# Nanobody swaps against a Streptomyces HEAT repeat protein

The target, a HEAT repeat protein from Streptomyces: MAADPSPALGEALRHLARAVGRYEDDASYADGHDRWALYRAAMDTPAALPFLFDAVSLEPDGPLASGVVGDVLERVPGDERERWVGILPPAVRGFSARRARDLGVLESLEQGAVPAAAVDDLIDGWSDWLQGRAVGATADQDVLRVVSRKGRTKRIRQAAVDALRHR

The starting nanobody, numbered sequentially: EVQLVESGGGLVQPGGSLRLSCAASGRTLDDFLFGWFRQAPGQEREFVALIDWDDGYADYSDSAKGRFTISRDNAKNTVYLQMNSLKPEDTGVYFCAAWRFGRSGKIYWGQGTQVTVSS

Co-folded model of the target and the binder:
Amino acid sequence: MAADPSPALGEALRHLARAVGRYEDDASYADGHDRWALYRAAMDTPAALPFLFDAVSLEPDGPLASGVVGDVLERVPGDERERWVGILPPAVRGFSARRARDLGVLESLEQGAVPAAAVDDLIDGWSDWLQGRAVGATADQDVLRVVSRKGRTKRIRQAAVDALRHR
Amino acid sequence: EVQLVESGGGLVQPGGSLRLSCAASGRTLDDFLFGWFRQAPGQEREFVALIDWDDGYADYSDSAKGRFTISRDNAKNTVYLQMNSLKPEDTGVYFCAAWRFGRSGKIYWGQGTQVTVSS
């Protein structure tokens, strides 16, 4: 059963809708799909991000808030990620914080800042998501060789082998 | 398209146990998170537990920690919630949800299964 947003969330949604050029006086936003559509538009509008932050901080649907934060983490600088994770309810922050840390590792791999010896030491503690994304992030063939040996699944190991073949 | 069907709810005495199941219809569940949520009458739906479908990473609300265990069986496309040491405040409708972190706005919800803990 869909319920009307709280007064605070309703106000935040009106400000957000104005920021993305979608304001309508009679929009209820009781349906989470309607709120998601608005949040999605805001992700493509950098000036709207502060309003998105405010609205998501008041979002009662945990999976919806989690999904929005997941998209935002890939669009903001690494030093803003902790702040965005922090607006989630504490009970769902653990997974999001893990993903934010994983994104930092991916950026270091893209920059060539993680030696293969370090990857060899650390890869067993990486999430499956990070191990898989590392194959596309790194240009370092020695890192790819580590993933081809130590990747947790056959799919991850094969992706690293394939990447080595195309170099 | 993912369909979720919960089962395993029922009436149980305080201190008892129940195991909830969430059967997903769909072959490709890669990158999904699954969650259990509950709703008591007149209250907002609250988070209980989540699991990363891919690697089994799990997290719990404070009220669930130490009493509940979320798990999944990839071969059966099913997520479970083992609930032990049940209390009257655990009473409510338990919903399974599935969503992708940061990929899609589509959130899949089950119909809910009633859990009643009373003496």

All structures and binding effects here are computed predictions, not laboratory measurements.

## 1. How does D59L + W99I + F101H compare with the start?

This candidate underperforms badly in silico. Originally, D59 in CDR2 only grazes the target, while in CDR3, W99 packs against target P63 and hydrogen-bonds to S66, and F101 nestles among target S66, G70, L73, F95, S96 and R99. No reliable pose emerges after the swaps. Losing those aromatic contacts may matter, but no single swap can be blamed.

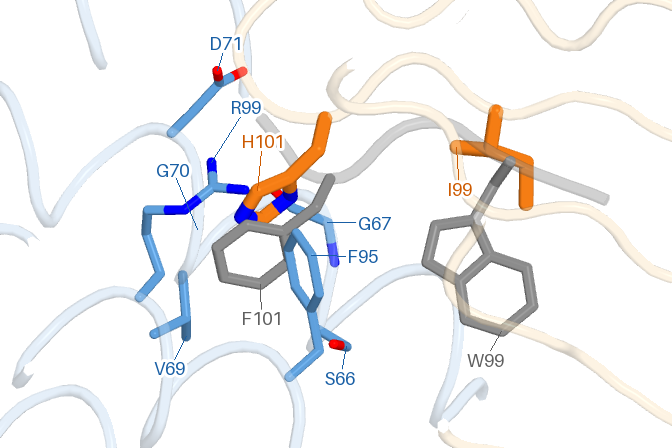
F101H and W99I near target S66, F95 and R99, with old side chains gray, new ones orange and target residues blue. Only one of the repeated predictions is pictured each time, with dashes for its possible hydrogen bonds; the text follows the consensus of the predictions, so the two can differ.

## 2. What does F101L do alone?

It ranks lower, so the start remains the working design. Leucine keeps target S66, F95 and R99, adding a backbone hydrogen bond to R99, but loses G70, L73 and S96. It probably fills this site less completely.

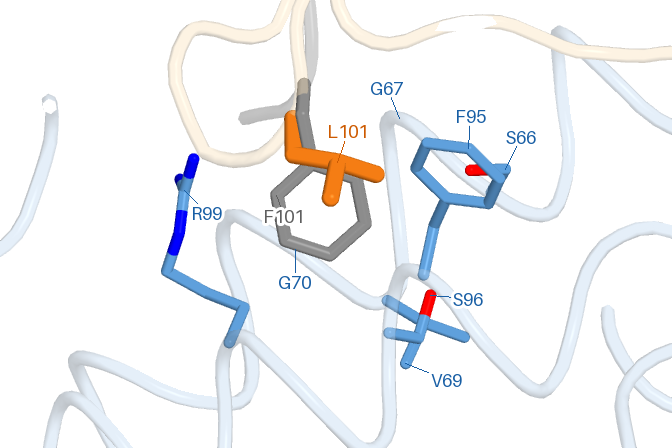
F101L near target S66, G70, F95 and R99.

## 3. What about F101L + G105F + I107P in CDR3?

The predicted gain is large, and this becomes the working design. L101 makes the same contacts as in candidate 2. F105 only brushes target W36 and D71, and P107 takes over isoleucine's packing against target P63 and L64. Since F101L alone ranks lower, the gain needs at least one other swap. Replacing glycine and adding proline may stiffen the loop.

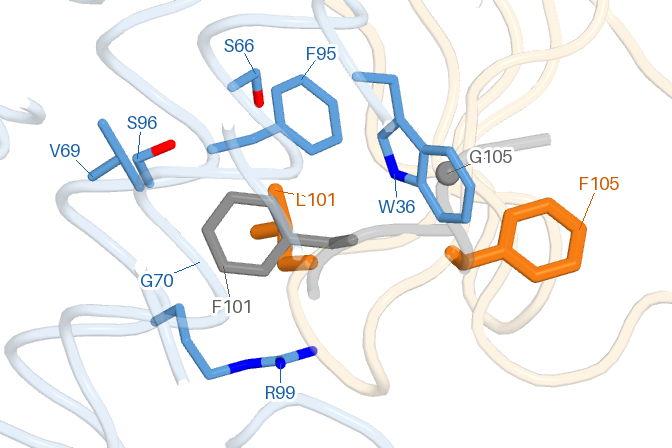
F101L and G105F with target W36, S66, F95 and R99.

## 4. How does R103Y in CDR3 fare?

By the model, it is far less likely to bind. Binder R103 hydrogen-bonds through its backbone to target D71 and lies near the like-charged target R133. Tyrosine would remove that repulsion, yet yields no dependable pose. The contacts leave this unexplained.

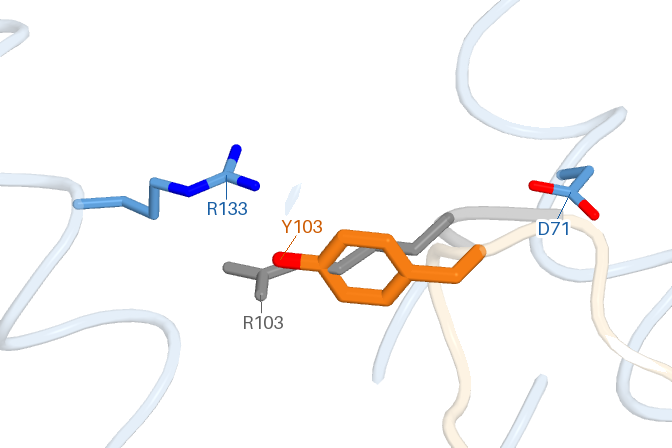
R103Y, laid onto the earlier design's pose, near target D71 and R133.

## 5. What follows from S104T, one position along?

Predicted affinity decreases. Serine packs against target R40 and hydrogen-bonds through its backbone to D71. Threonine loses both and merely skims target W36. Its branch next to the backbone may disturb the loop's shape.

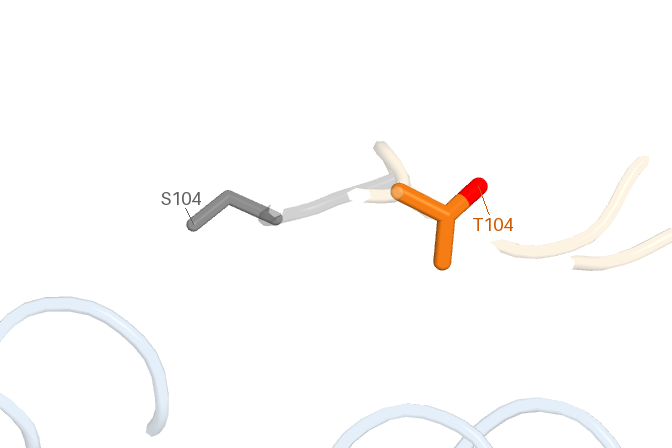
S104T, with the old binder laid onto the new pose and no target residue close enough to draw.

## 6. What is the effect of D52T in CDR2?

It brings a large predicted loss. Both side chains pack against target F95, but neutral threonine cannot keep aspartate's salt bridge to target R98. Binder L50 also loses target F95, and L101 its hydrogen bond to target R99, suggesting that the aspartate helps seat both loops.

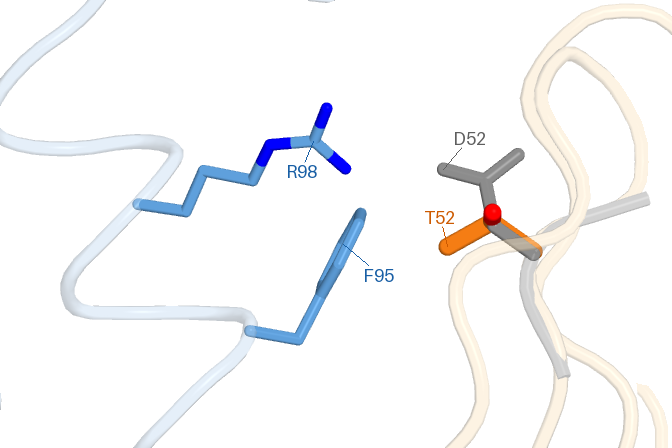
D52T beside target F95 and R98.

## 7. Where does F105V rank?

It ranks higher and becomes the working design. Phenylalanine and valine both make only glancing contact with target W36, so the effect is probably indirect. Neighboring S104 gains another hydrogen bond to target D71, although L101 loses its packing against target F95.

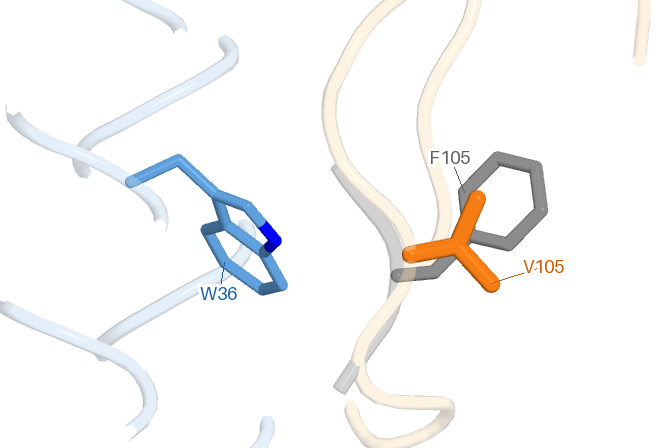
F105V beside target W36.

## 8. What happens with S104R?

The ranking is essentially unchanged, and serine stays. Arginine gives up packing against target R40 and the side-chain hydrogen bond to D71. It forms a salt bridge with target D44 but approaches the positive R75, effects that may cancel. Unlike threonine, it preserves the backbone hydrogen bond to target D71.

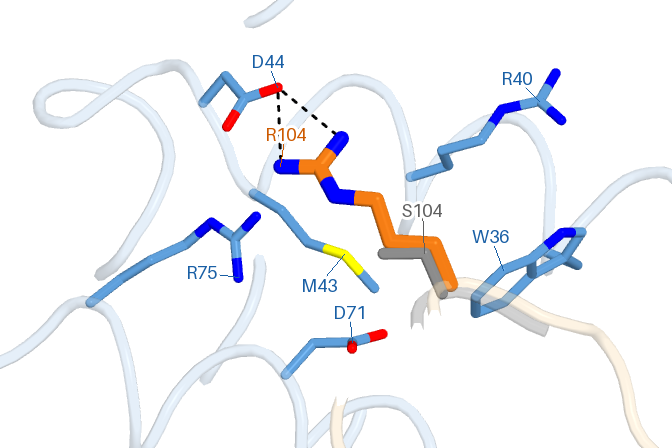
S104R among target R40, D44, D71 and R75.

## 9. How does L101H compare?

It performs about equally in silico, and leucine stays. Histidine keeps target G70 and R99, adds F95 and hydrogen-bonds to S96, but loses S66 and the backbone bond to R99. Binder D52 also loses its salt bridge, which the new contacts may offset. Histidine's tolerance here suggests that F101H alone does not explain candidate 1.

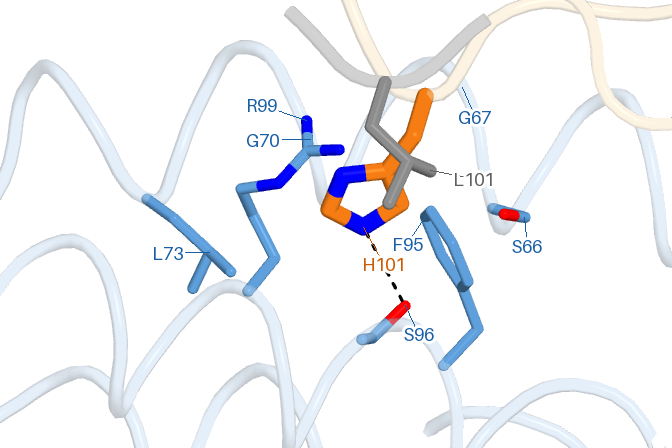
L101H among target G70, F95, S96 and R99.

## 10. What does Y57E + D59M + G102P do?

The candidate underperforms in silico, and its pose changes. In CDR2, Y57's packing against target F95 and R98 gives way to E57 and M59 resting on target A91. In CDR3, P102 presses against target G67, D71 and F95, where glycine made only faint contacts. Proline may crowd the interface, but its effect is not isolated.

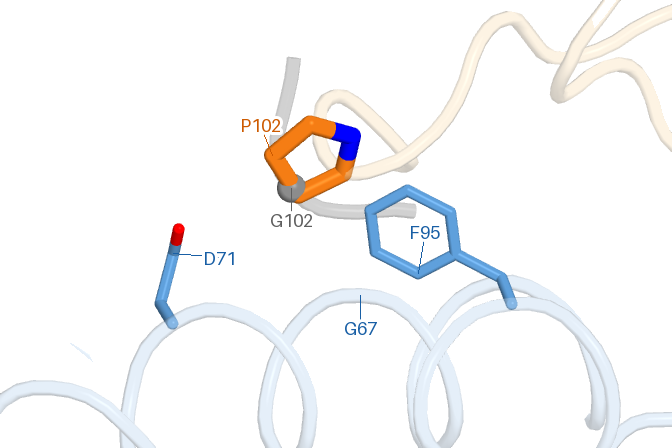
G102P near target G67, D71 and F95, with the old binder laid onto the new pose.

## 11. And L50R + I51V + G102L?

Predicted affinity decreases sharply, with no credible pose. In the working design, CDR2's L50 packs against target V92 and F95, while I51 and G102 hardly reach the target. A charge on that hydrophobic patch, or added bulk at 102, could be responsible.

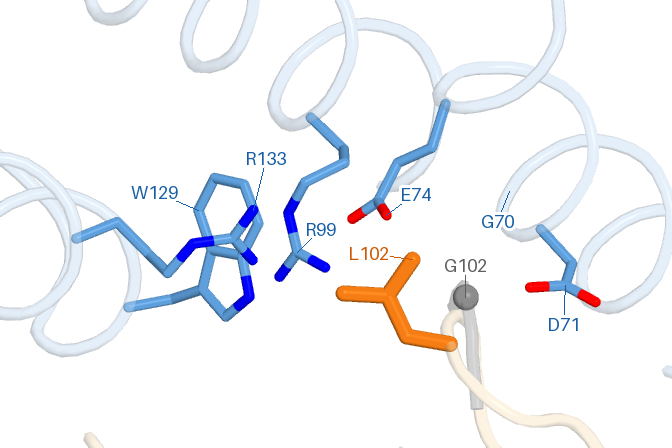
G102L near target G70, D71, E74 and R99.

## 12. What comes of L33Y in CDR1?

There is no appreciable predicted change, so leucine stays. Both side chains pack against target F95, and the larger ring finds no new partner. Meanwhile, binder Y57 loses its packing against target R98 at no evident net cost.

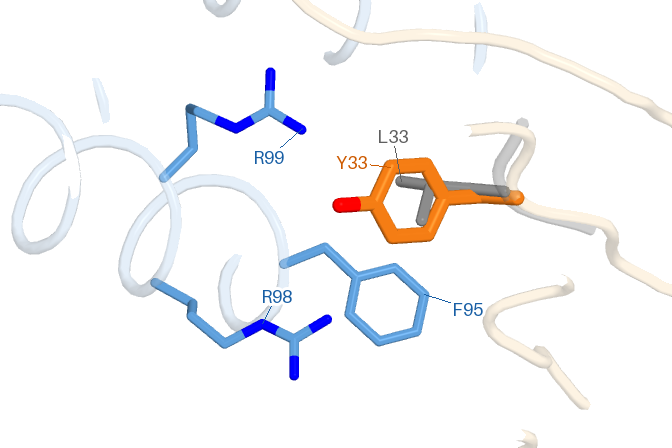
L33Y near target F95, R98 and R99.

## 13. How does K106P in CDR3 perform?

It outperforms the working design in silico and replaces it. Proline retains lysine's packing against target H33 and W36. Binder S104 trades contact with target R40 for a hydrogen bond to W36, L101 regains target F95, and D55 hydrogen-bonds to target D128's backbone. A stiffer loop may position these contacts better.

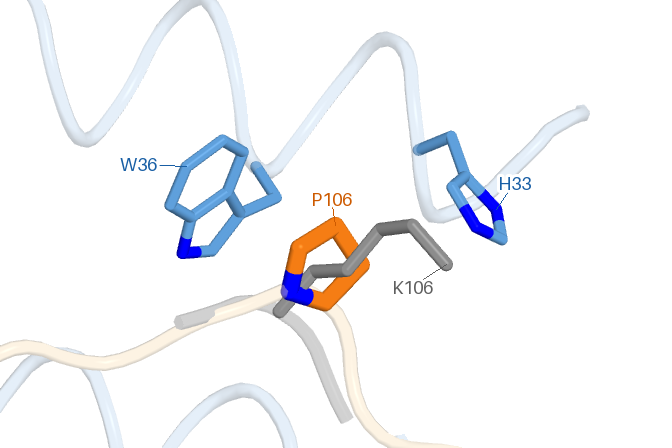
K106P beside target H33 and W36.

## 14. What results from L33R + L50F + D52Y?

The candidate ranks far lower and has no trustworthy pose. Both original leucines pack against target F95, and D52 pairs with target R98. The swaps add bulk, remove an acid and introduce a positive charge near the target's arginines. Losing D52 echoes candidate 6, though any of the three could contribute.

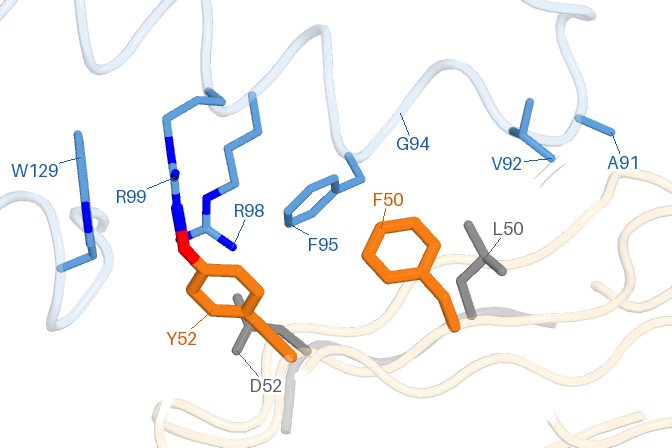
D52Y and L50F near target V92, F95 and R98.

## 15. How does D31N + A58T + P106E fare?

The model makes it much less likely to bind. Position 31 in CDR1 still grazes target W129, while position 58 in CDR2 loses its faint contact with target F95. E106 keeps proline's packing and adds a hydrogen bond to target H33, but S104 loses its contacts with target W36 and G67. Greater loop flexibility is one possible cause, untested separately.

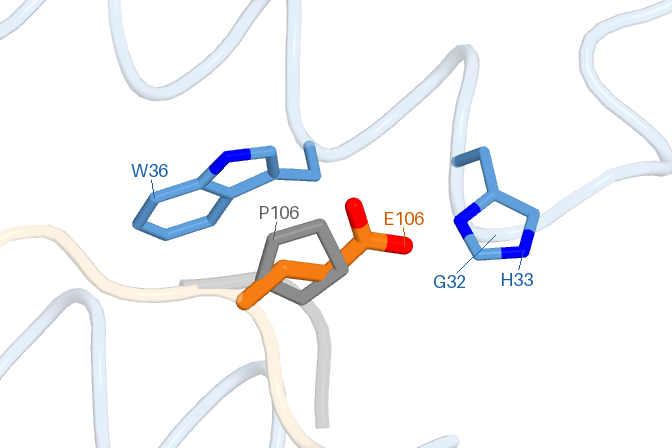
P106E beside target G32, H33 and W36.

## 16. What about L50I + Y57G + V105S?

This is a predicted gain, and all three swaps are carried forward. I50 keeps leucine's packing against target F95, G57 gives up tyrosine's packing against F95 and R98, and S105 remains peripheral. Elsewhere, binder D31 gains a salt bridge to target R99, A97 regains target P63, and D55 leaves the like-charged target D128. Better charge pairing may help, but no swap can take individual credit.

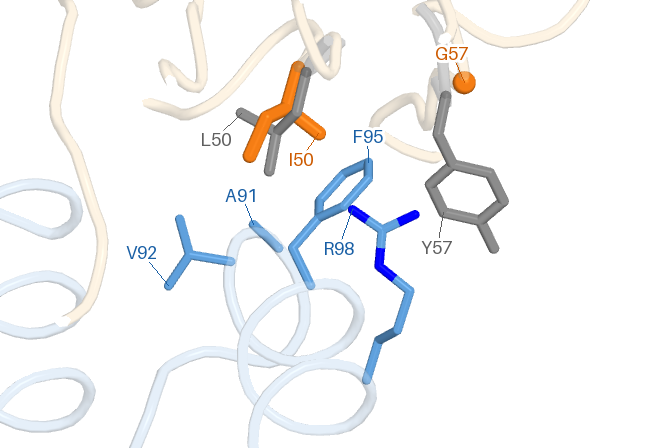
L50I and Y57G near target A91, V92, F95 and R98.

## What the predictions favor

Candidate 16 is the best overall, with a confidently modelled interface, and ranks far above the start. It carries L50I + Y57G + F101L + G105S + K106P + I107P.

Its sequence: EVQLVESGGGLVQPGGSLRLSCAASGRTLDDFLFGWFRQAPGQEREFVAIIDWDDGGADYSDSAKGRFTISRDNAKNTVYLQMNSLKPEDTGVYFCAAWRLGRSSPPYWGQGTQVTVSS

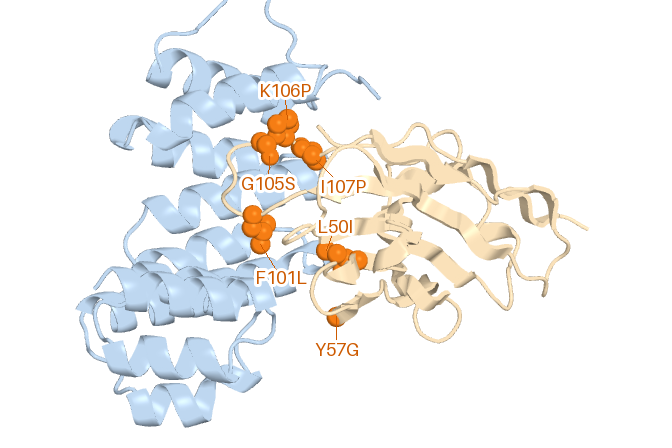
The final complex, with the target pale blue, the binder pale orange and side chains differing from the start as orange spheres.

The predictions favor hydrophobic cover at two sites: binder L33 and I50 on target F95, and binder F37, A97, W99, P107 and W109 around target P63. Acidic side chains suit the target's arginines, with binder D52 and D55 meeting R98, and D31 meeting R99.

In CDR3, the model favors prolines at 106 and 107, and serine or arginine at 104, whose backbone bonds to target D71. Leucine and histidine perform alike at 101, although phenylalanine outranks leucine in the starting loop. Positions 57 and 105 need no large side chain.

The clearest swaps to avoid are D52T, R103Y and S104T. Replacing W99 or G102, or placing arginine against target F95, also looks unfavorable, though only as part of combined swaps.